The binder covers a patch of the amino-acid N-acetyltransferase from Pseudomonadota made up of one exposed helix face and a neighbouring stretch near the C-terminus. Small alanines on that helix sit among histidine, threonine and arginine, while the neighbouring stretch offers leucine and methionine.

Target sequence: MHLRSAVATDLAAIEALLKANELPTAGVAEHLSHFVVAVGPSGTIACGGVEYYAEFALMRSIVVARDARGRGLGDTIIAHLLAACRTRAVRSVALLTTTAEHYFAGQGFAPVARNEVPPPLLASSQFRGVCPASAITMLKVLMVDARPPRPTPS

Starting minibinder, 67 residues: MSEVEEIVELIREFLKENGEEKRLEALEQPYEESKESGDDSDLRITLEEFLKELFENFGMEEWLKRR

This is the structural model for those sequences.
């Protein structure tokens, strides 16, 4: 089975998978059109999603079922979610994590303080009490404004 | 020219003709990373998403027919 965009009938399975992994479900329904799922023989085995706010995005709800881990699904979901952000010209992507800081650092995310979070992202319920106070915010820059000068090509 | 480079150039041509050339900035990071690592898998995923968006919402399929 391959990764696909979530549809309305995926909501219950996504929420069940999140609950089983102690992740918040608030906001999933509102942003479901920006979620992806991986479906295996036994149902939904992985998911992840994005909330878009101006030129910024919040990547959220990335989970792989325990018996499906170790097969690169998490990396694949992140690659697809980042690709979706890039097609929308998102400049930076944030996420909140309690347990996966090292993993996301390997994906190019870096911790930021709360006052360094791009302000449009603060509209997300994830920053307004849904995520635990122990969650850290990490940020990945997708588009760099400055580039060195180049000779004019012919 | 590699298949990936051909796809990038096709996207560039389409975006330029449709006044959306700024969108190419989003490809810079994955393109540079693929050159540095020799692994273009993330770039290919990004190009696939770009093509889907351009076909579904920007009329690229019709543009290709009349090129």
């Amino acid at each position: 089975m391959h990764l696909r965009s979530a549809v309305a009938t995926d909501l219950a399975a996504i929420e069940a998978l999140l609950k089983a992994n102690e992740l918040p479900t608030a906001g999933v329904a509102e942003h479901l059109s920006h979620f992806v799922v991986a479906v295996g023989p036994s149902g939904t085995i992985a998911c992840g999603g994005v909330e878009y706010y101006a030129e910024f995005a919040l990547m959220r709800s990335i989970v792989v079922a325990r018996d499906a881990r170790g097969r690169g699904l998490g990396d694949t979901i992140i690659a697809h979610l980042l690709a979706a952000c890039r097609t929308r010209a998102v400049r930076s992507v944030a996420l909140l994590t309690t347990t996966a800081e090292h993993y996301f650092a390997g994906q190019g995310f870096a911790p930021v303080a709360r006052n360094e979070v791009p302000p449009p992202l603060l509209a997300s319920s994830q920053f307004r009490g849904v995520c635990p106070a122990s969650a850290i915010t990490m940020l990945k820059v997708l588009m760099v404004d400055a580039r060195p000068p180049r000779p004019t090509p012919s | 020219m590699s298949e990936v480079e051909e796809i990038v150039e096709l996207i560039r041509e389409f975006l330029k003709e449709n006044g959306e050339e700024k969108r190419l900035e989003a490809l810079e990071q994955p393109y540079e990373e693929s050159k540095e690592s020799g692994d273009d898998s993330d770039l290919r995923i990004t190009l696939e998403e770009f093509l889907k968006e351009l076909f579904e919402n920007f009329g690229m399929e019709e543009w290709l027919k009349r090129r």

All structures and outcomes here are computed, by predicting each complex and judging its interface, and none is measured.

Two binder helices meet the target. On helix 2, R23 hydrogen-bonds to the backbone of target T87, E25 lies against target M143, and A26 and P30 rest on target R86. Binder Q29 hydrogen-bonds to R86 and the target's V141 backbone, and touches target L142. On helix 3, I45, T46, E49 and F50 follow the target helix from A79 to T87. Each mutant is made from the working design, the best so far, and compared with it.

## Mutant 1: E28D, D42Y, I45Q

With E28D, D42Y and I45Q, predicted affinity decreases sharply. Beforehand, binder E28 has no steady contact, D42 grazes target A79, and I45 sits on target A79 and H80. The mutant cannot be placed reliably. A polar amide replacing the hydrophobic I45 is a plausible cause, though the substitutions are not separated.

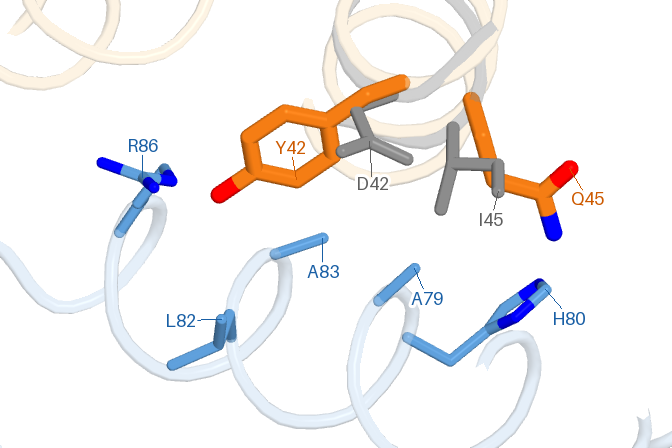
I45Q and D42Y laid onto the earlier pose near target A79, H80 and A83, with old side chains gray, new ones orange and target residues blue. Only one of the repeated predictions is pictured each time, with dashes for its possible hydrogen bonds; the text goes by what most predictions agree on, which may be fewer bonds.

## Mutant 2: A26Q, E49V, E53Y

The mutant carrying A26Q, E49V and E53Y is expected to be a much stronger binder. Q26 keeps alanine's contact with target R86 and adds a hydrogen bond to its backbone. V49 covers target H80 as well as A83, and Y53 reaches target T87, where E53 had no steady partner. Elsewhere, binder E33 gains a salt bridge to target K140 and I45 reaches target T76, while E25 and T46 ease off target M143 and R86, respectively.

Uncharged side chains probably suit this alanine-rich face better than glutamates, but the credit belongs to the set. All three substitutions enter the working design.

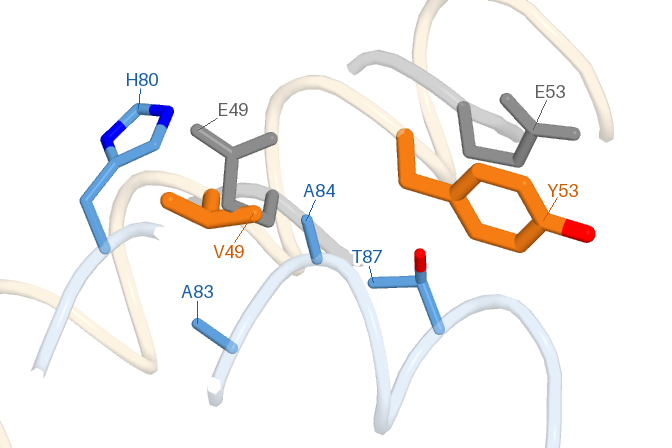
E49V and E53Y beside target H80, A83, A84 and T87.

## Mutant 3: I45S

I45S makes the design far less likely to bind, by the model. Isoleucine spans target T76, A79 and H80, and with serine no dependable binding mode emerges. Serine is short and polar, so it presumably leaves that surface uncovered.

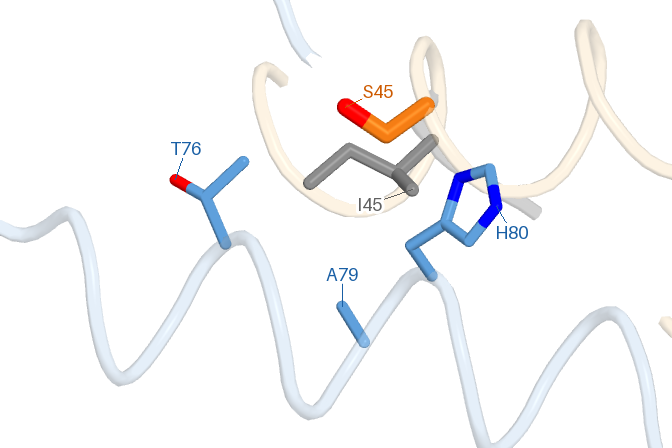
I45S beside target T76, A79 and H80.

## Mutant 4: R23S, Q26E, F50H

Together, R23S, Q26E and F50H give a much poorer predicted binder. In the working design, R23 brushes target T87, F50 leans on it, and Q26 bonds to the target's R86 backbone. The mutant's position is unresolved. Glutamate cannot donate a hydrogen bond as glutamine does, and histidine is more polar than phenylalanine; either could contribute.

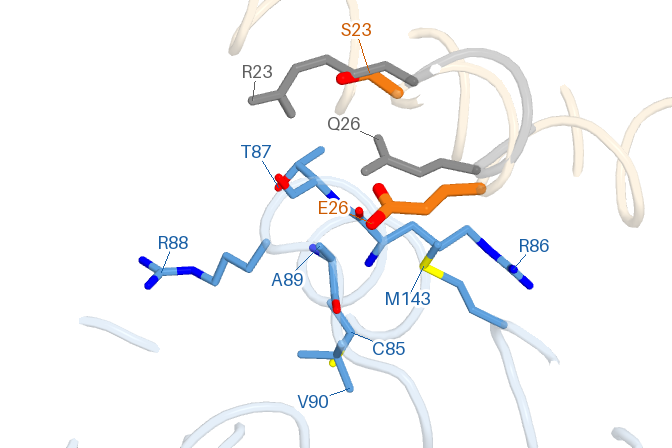
Q26E and R23S laid onto the earlier pose near target R86, T87, V90 and M143.

## Mutant 5: Q29F, V49F, Y53L

Predicted affinity falls steeply with Q29F, V49F and Y53L, and the model finds no convincing complex. Phenylalanine cannot make Q29's hydrogen bonds to target R86 and V141, and it may be too bulky where V49 meets target H80 and A83. Leucine also removes the ring resting on target T87. Any of these could be responsible.

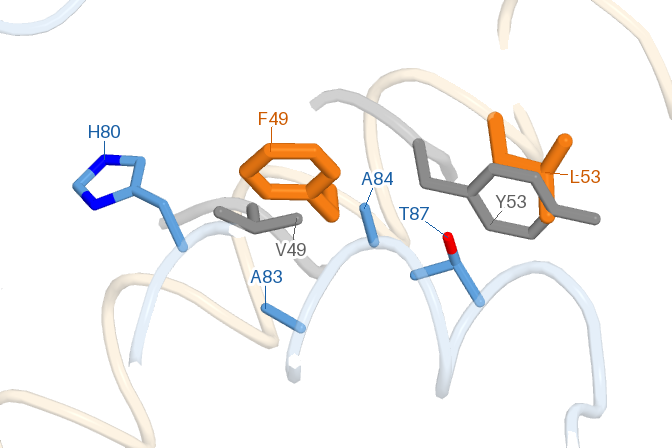
V49F and Y53L beside target H80, A83, A84 and T87.

## Mutant 6: Q29H

Q29H is expected to make a weaker binder. Glutamine's hydrogen bonds to target R86 and the V141 backbone give way to glancing contacts with R86 and L142. Binder Q26 finds new bonds to target R86 and V90, and E33 loses its salt bridge. The rigid histidine ring seems unable to place its polar atoms where the flexible amide does.

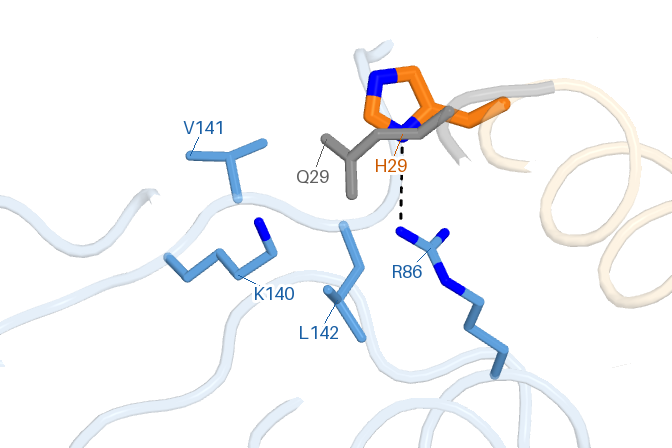
Q29H beside target R86, K140, V141 and L142.

## Mutant 7: P30D

P30D lowers predicted affinity. Proline rests against target R86, whereas aspartate hardly reaches it despite the complementary charge. The binder shifts: K22 and R23 settle on target M143 and T87, while the links to target V141 and K140 disappear. Close packing against the arginine may matter more here than charge.

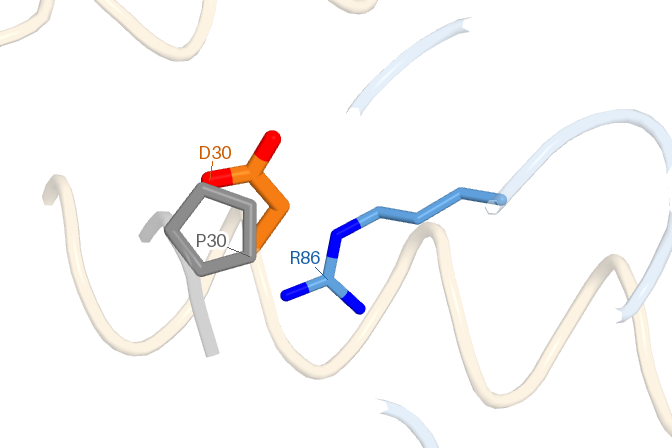
P30D beside target R86.

## Mutant 8: D42L, I45A, Y53E

Combining D42L, I45A and Y53E leaves the design much less likely to bind, by the model, with no trustworthy placement. Previously D42 lies on target A79, I45 on T76, A79 and H80, and Y53 on T87. Trimming the isoleucine and swapping a ring for a charge probably remove packing that leucine cannot replace.

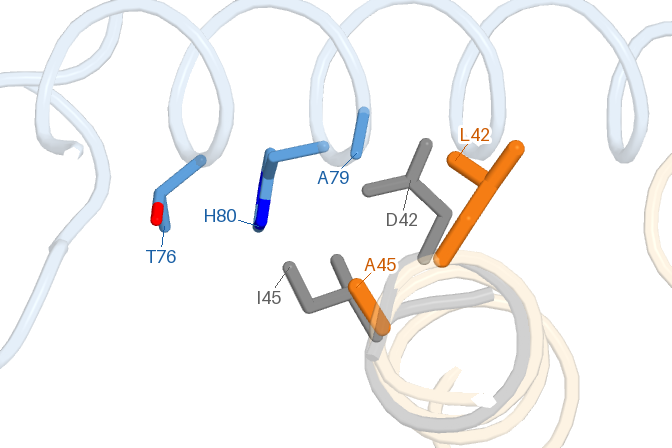
D42L and I45A laid onto the earlier pose near target T76, A79 and H80.

## Mutant 9: E25W, P30W, T46E

E25W, P30W and T46E yield a far poorer predicted binder. The original residues skim target M143, rest on R86 and cover A83, respectively, but the new contacts are too uncertain to read. The tryptophans may crowd the interface, and glutamate would bring a charge up to a nonpolar alanine.

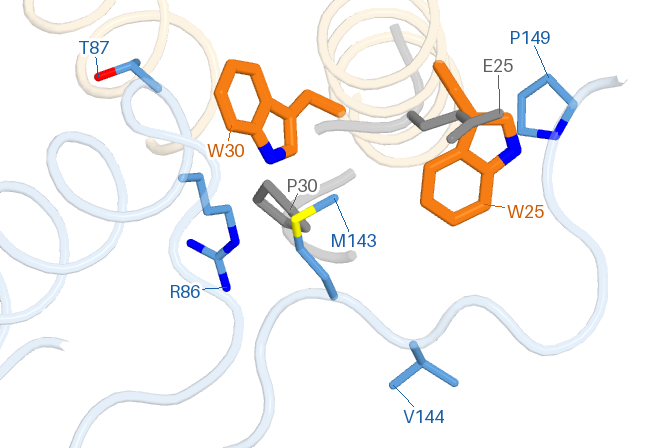
E25W and P30W near target R86, T87, M143 and V144.

## Mutant 10: D42E

D42E leaves predicted affinity essentially unchanged. Aspartate lies against target A79, while the longer glutamate keeps the charge and only brushes A79 and L82. Binder Q26 rearranges its hydrogen bonds and E33 loses its salt bridge to target K140, which suggests that the bridge is dispensable. The working design keeps D42.

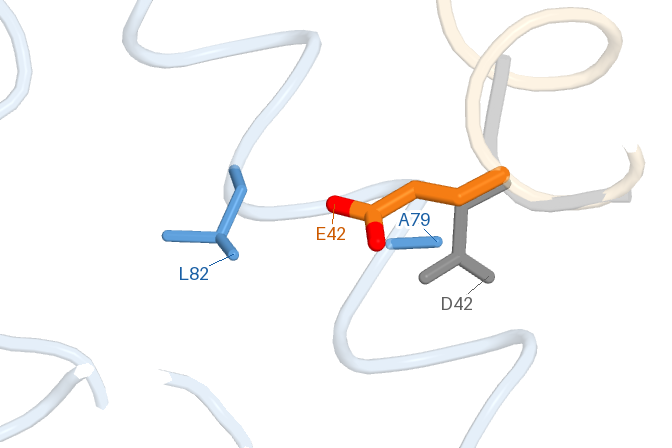
D42E beside target A79 and L82.

## Mutant 11: I45F

With I45F, the design is expected to be a much weaker binder. Isoleucine's fit against target T76, A79 and H80 gives way to a complex the model cannot settle. Phenylalanine is also hydrophobic, so shape appears to matter: its broad, flat ring may not fit between the helices.

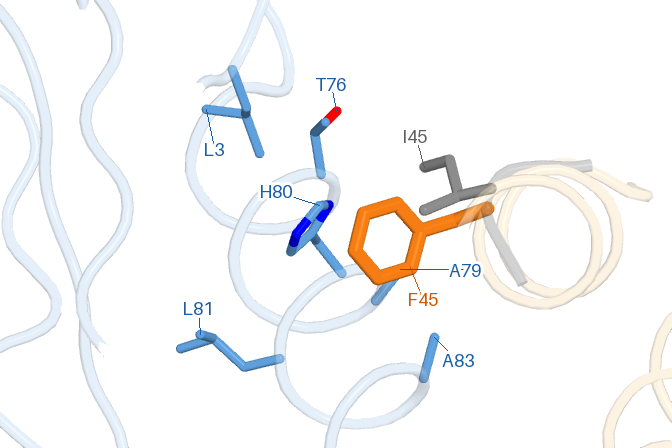
I45F laid onto the earlier pose near target T76, A79, H80 and A83.

## Mutant 12: Q26W, Q29Y, D42L

Q26W, Q29Y and D42L bring a large decrease in predicted affinity. Both glutamines that hydrogen-bond with target R86 become bulky aromatics, and leucine replaces the aspartate on target A79. No reliable arrangement results. Losing the amides is a reasonable explanation, though this mutant cannot establish it.

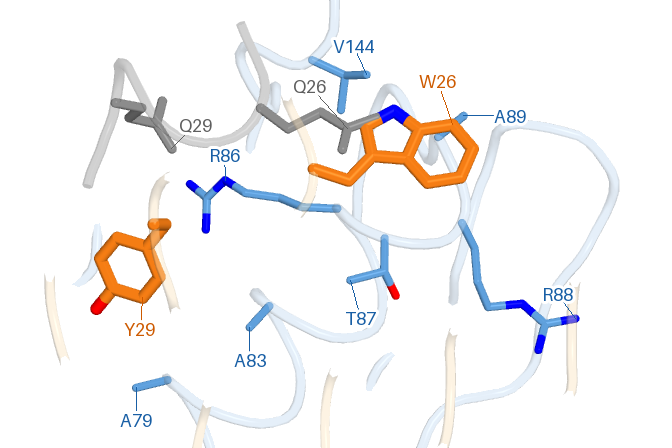
Q26W and Q29Y near target R86, T87, A89 and V144.

## Mutant 13: I45V

I45V is a poorer predicted binder. Valine still covers target A79 and H80 but no longer reaches T76. It keeps isoleucine's branching with one carbon fewer, which may explain why it costs something, yet less than serine or phenylalanine does.

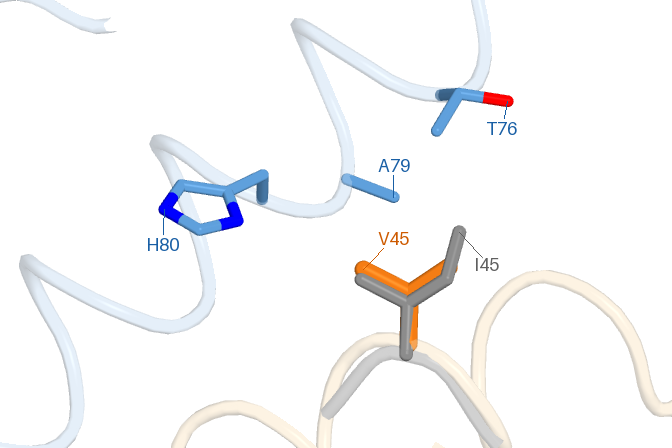
I45V beside target T76, A79 and H80.

## Mutant 14: P30E, D42K, Y53L

After P30E, D42K and Y53L, the model rates binding as far less likely. E30 trades proline's packing for a salt bridge with target R86, K42 leaves target A79 to graze Q107, and L53 stays on target T87. The binder shifts, and Q26 and Q29 lose their bonds to the target backbone. A new salt bridge is thus no guarantee of a better interface overall.

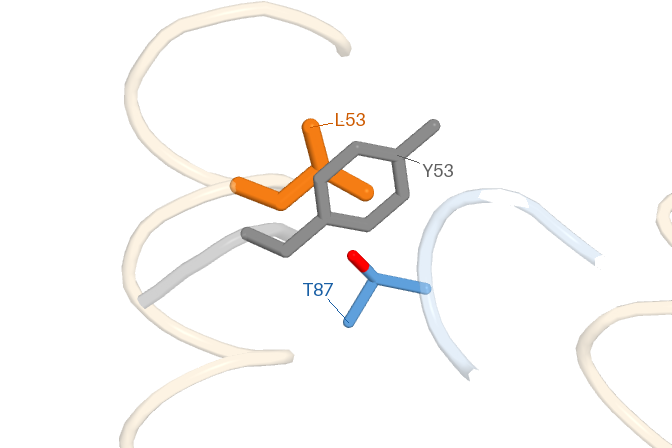
Y53L beside target T87.

## Mutant 15: E25I, Q29R, D42M

E25I, Q29R and D42M are expected to weaken binding greatly, and the binder's placement becomes uncertain. Beforehand, E25 skims target M143 and D42 lies on target A79. Arginine at 29 would put a positive charge where glutamine bonds to target R86, so repulsion is one possible cause.

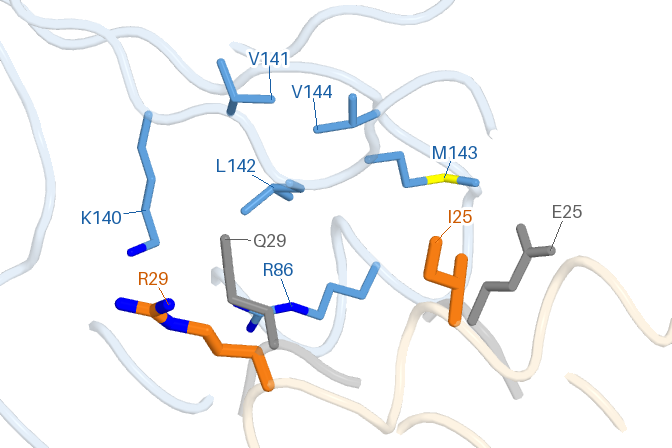
Q29R and E25I near target R86, V141 and M143.

## Mutant 16: Q29E, P30W, I45Q

The combination of Q29E, P30W and I45Q is a much poorer predicted binder, lacking any well-defined pose. It alters both the helix 2 contacts with target R86 and the helix 3 packing on target T76, A79 and H80. Each position has been sensitive on its own, so the blame may be shared.

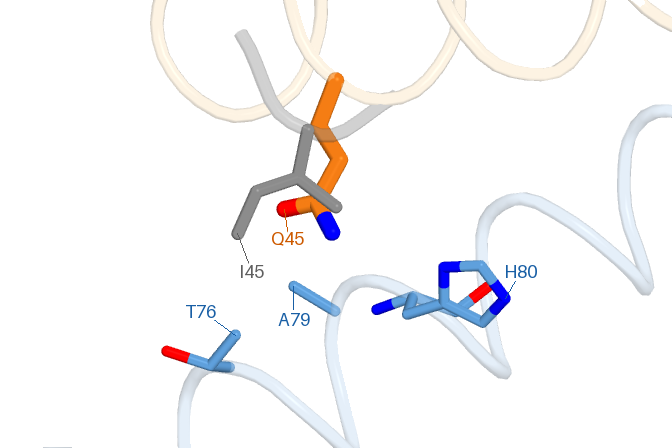
I45Q beside target T76, A79 and H80.

## Mutant 17: I45A

I45A alone sharply decreases predicted affinity, and the model no longer docks the binder with confidence. Alanine favors helices, but its methyl group is presumably too short to cover target T76, A79 and H80. This substitution could by itself account for mutant 8.

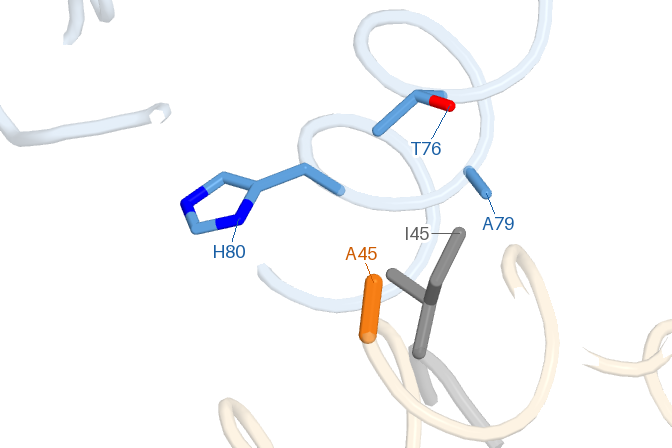
I45A beside target T76, A79 and H80.

## Mutant 18: L51K

L51K makes the design more likely to bind, by the model. Neither leucine nor lysine at this helix 3 position steadily touches the target. On helix 2, K22 and E25 now lie against target M143, and Q26 exchanges its bond to the target's R86 backbone for one to the side chain. The links to target V141 and K140 are lost.

The effect appears indirect, and the contacts do not reveal how it arises. L51K joins the working design.

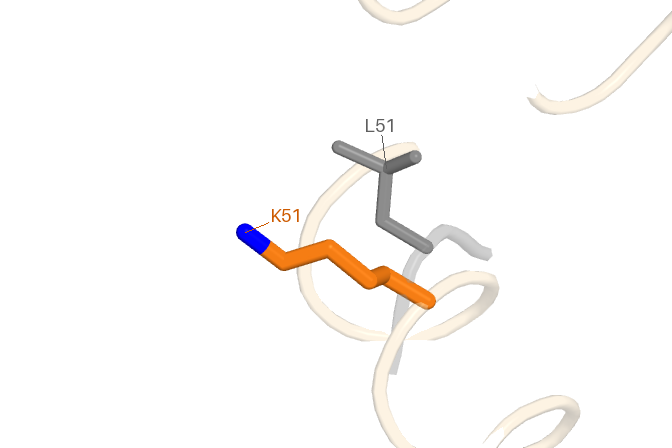
L51K, with no target residue close enough to be drawn.

## What this target wants

The best design carries A26Q, E49V, L51K and E53Y. It is a far better predicted binder than the start, and its interface is modelled with confidence.

Final sequence: MSEVEEIVELIREFLKENGEEKRLEQLEQPYEESKESGDDSDLRITLEVFKKYLFENFGMEEWLKRR

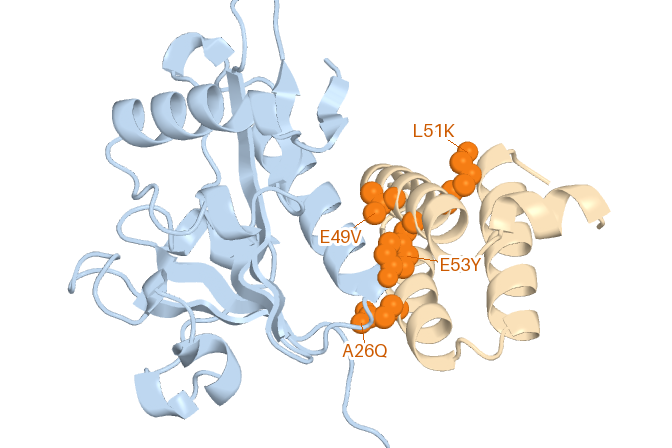
The final complex, with the target pale blue, the binder pale orange and side chains that differ from the start as orange spheres.

Along the target helix, the predictions favor closely fitted hydrophobic side chains. Binder position 45 is the clearest case: isoleucine covers target T76, A79 and H80, and smaller, polar or aromatic replacements all fare worse. Beside it, T46 meets target A83 and V49 covers H80, A83 and A84. The rings of F50 and Y53 lie over the helix end, target R86 to R88. These four binder positions were only varied in combinations, so their preferences are less certain.

Around target R86, the predictions favor glutamine at binder position 29 for hydrogen bonding and proline at 30 for packing. Glutamine at 26, bonded to R86 and the target's V90 backbone, also looks well suited, though it was never isolated. Binder R23 holds target T87, and K22 and E25 cover target M143.

The predictions argue against resizing I45, replacing the glutamines with rings, or exchanging P30 for an acid simply because an arginine is near. Position 42 tolerates either acid, the salt bridge to target K140 appears optional, and away from the interface lysine is favored over leucine at 51.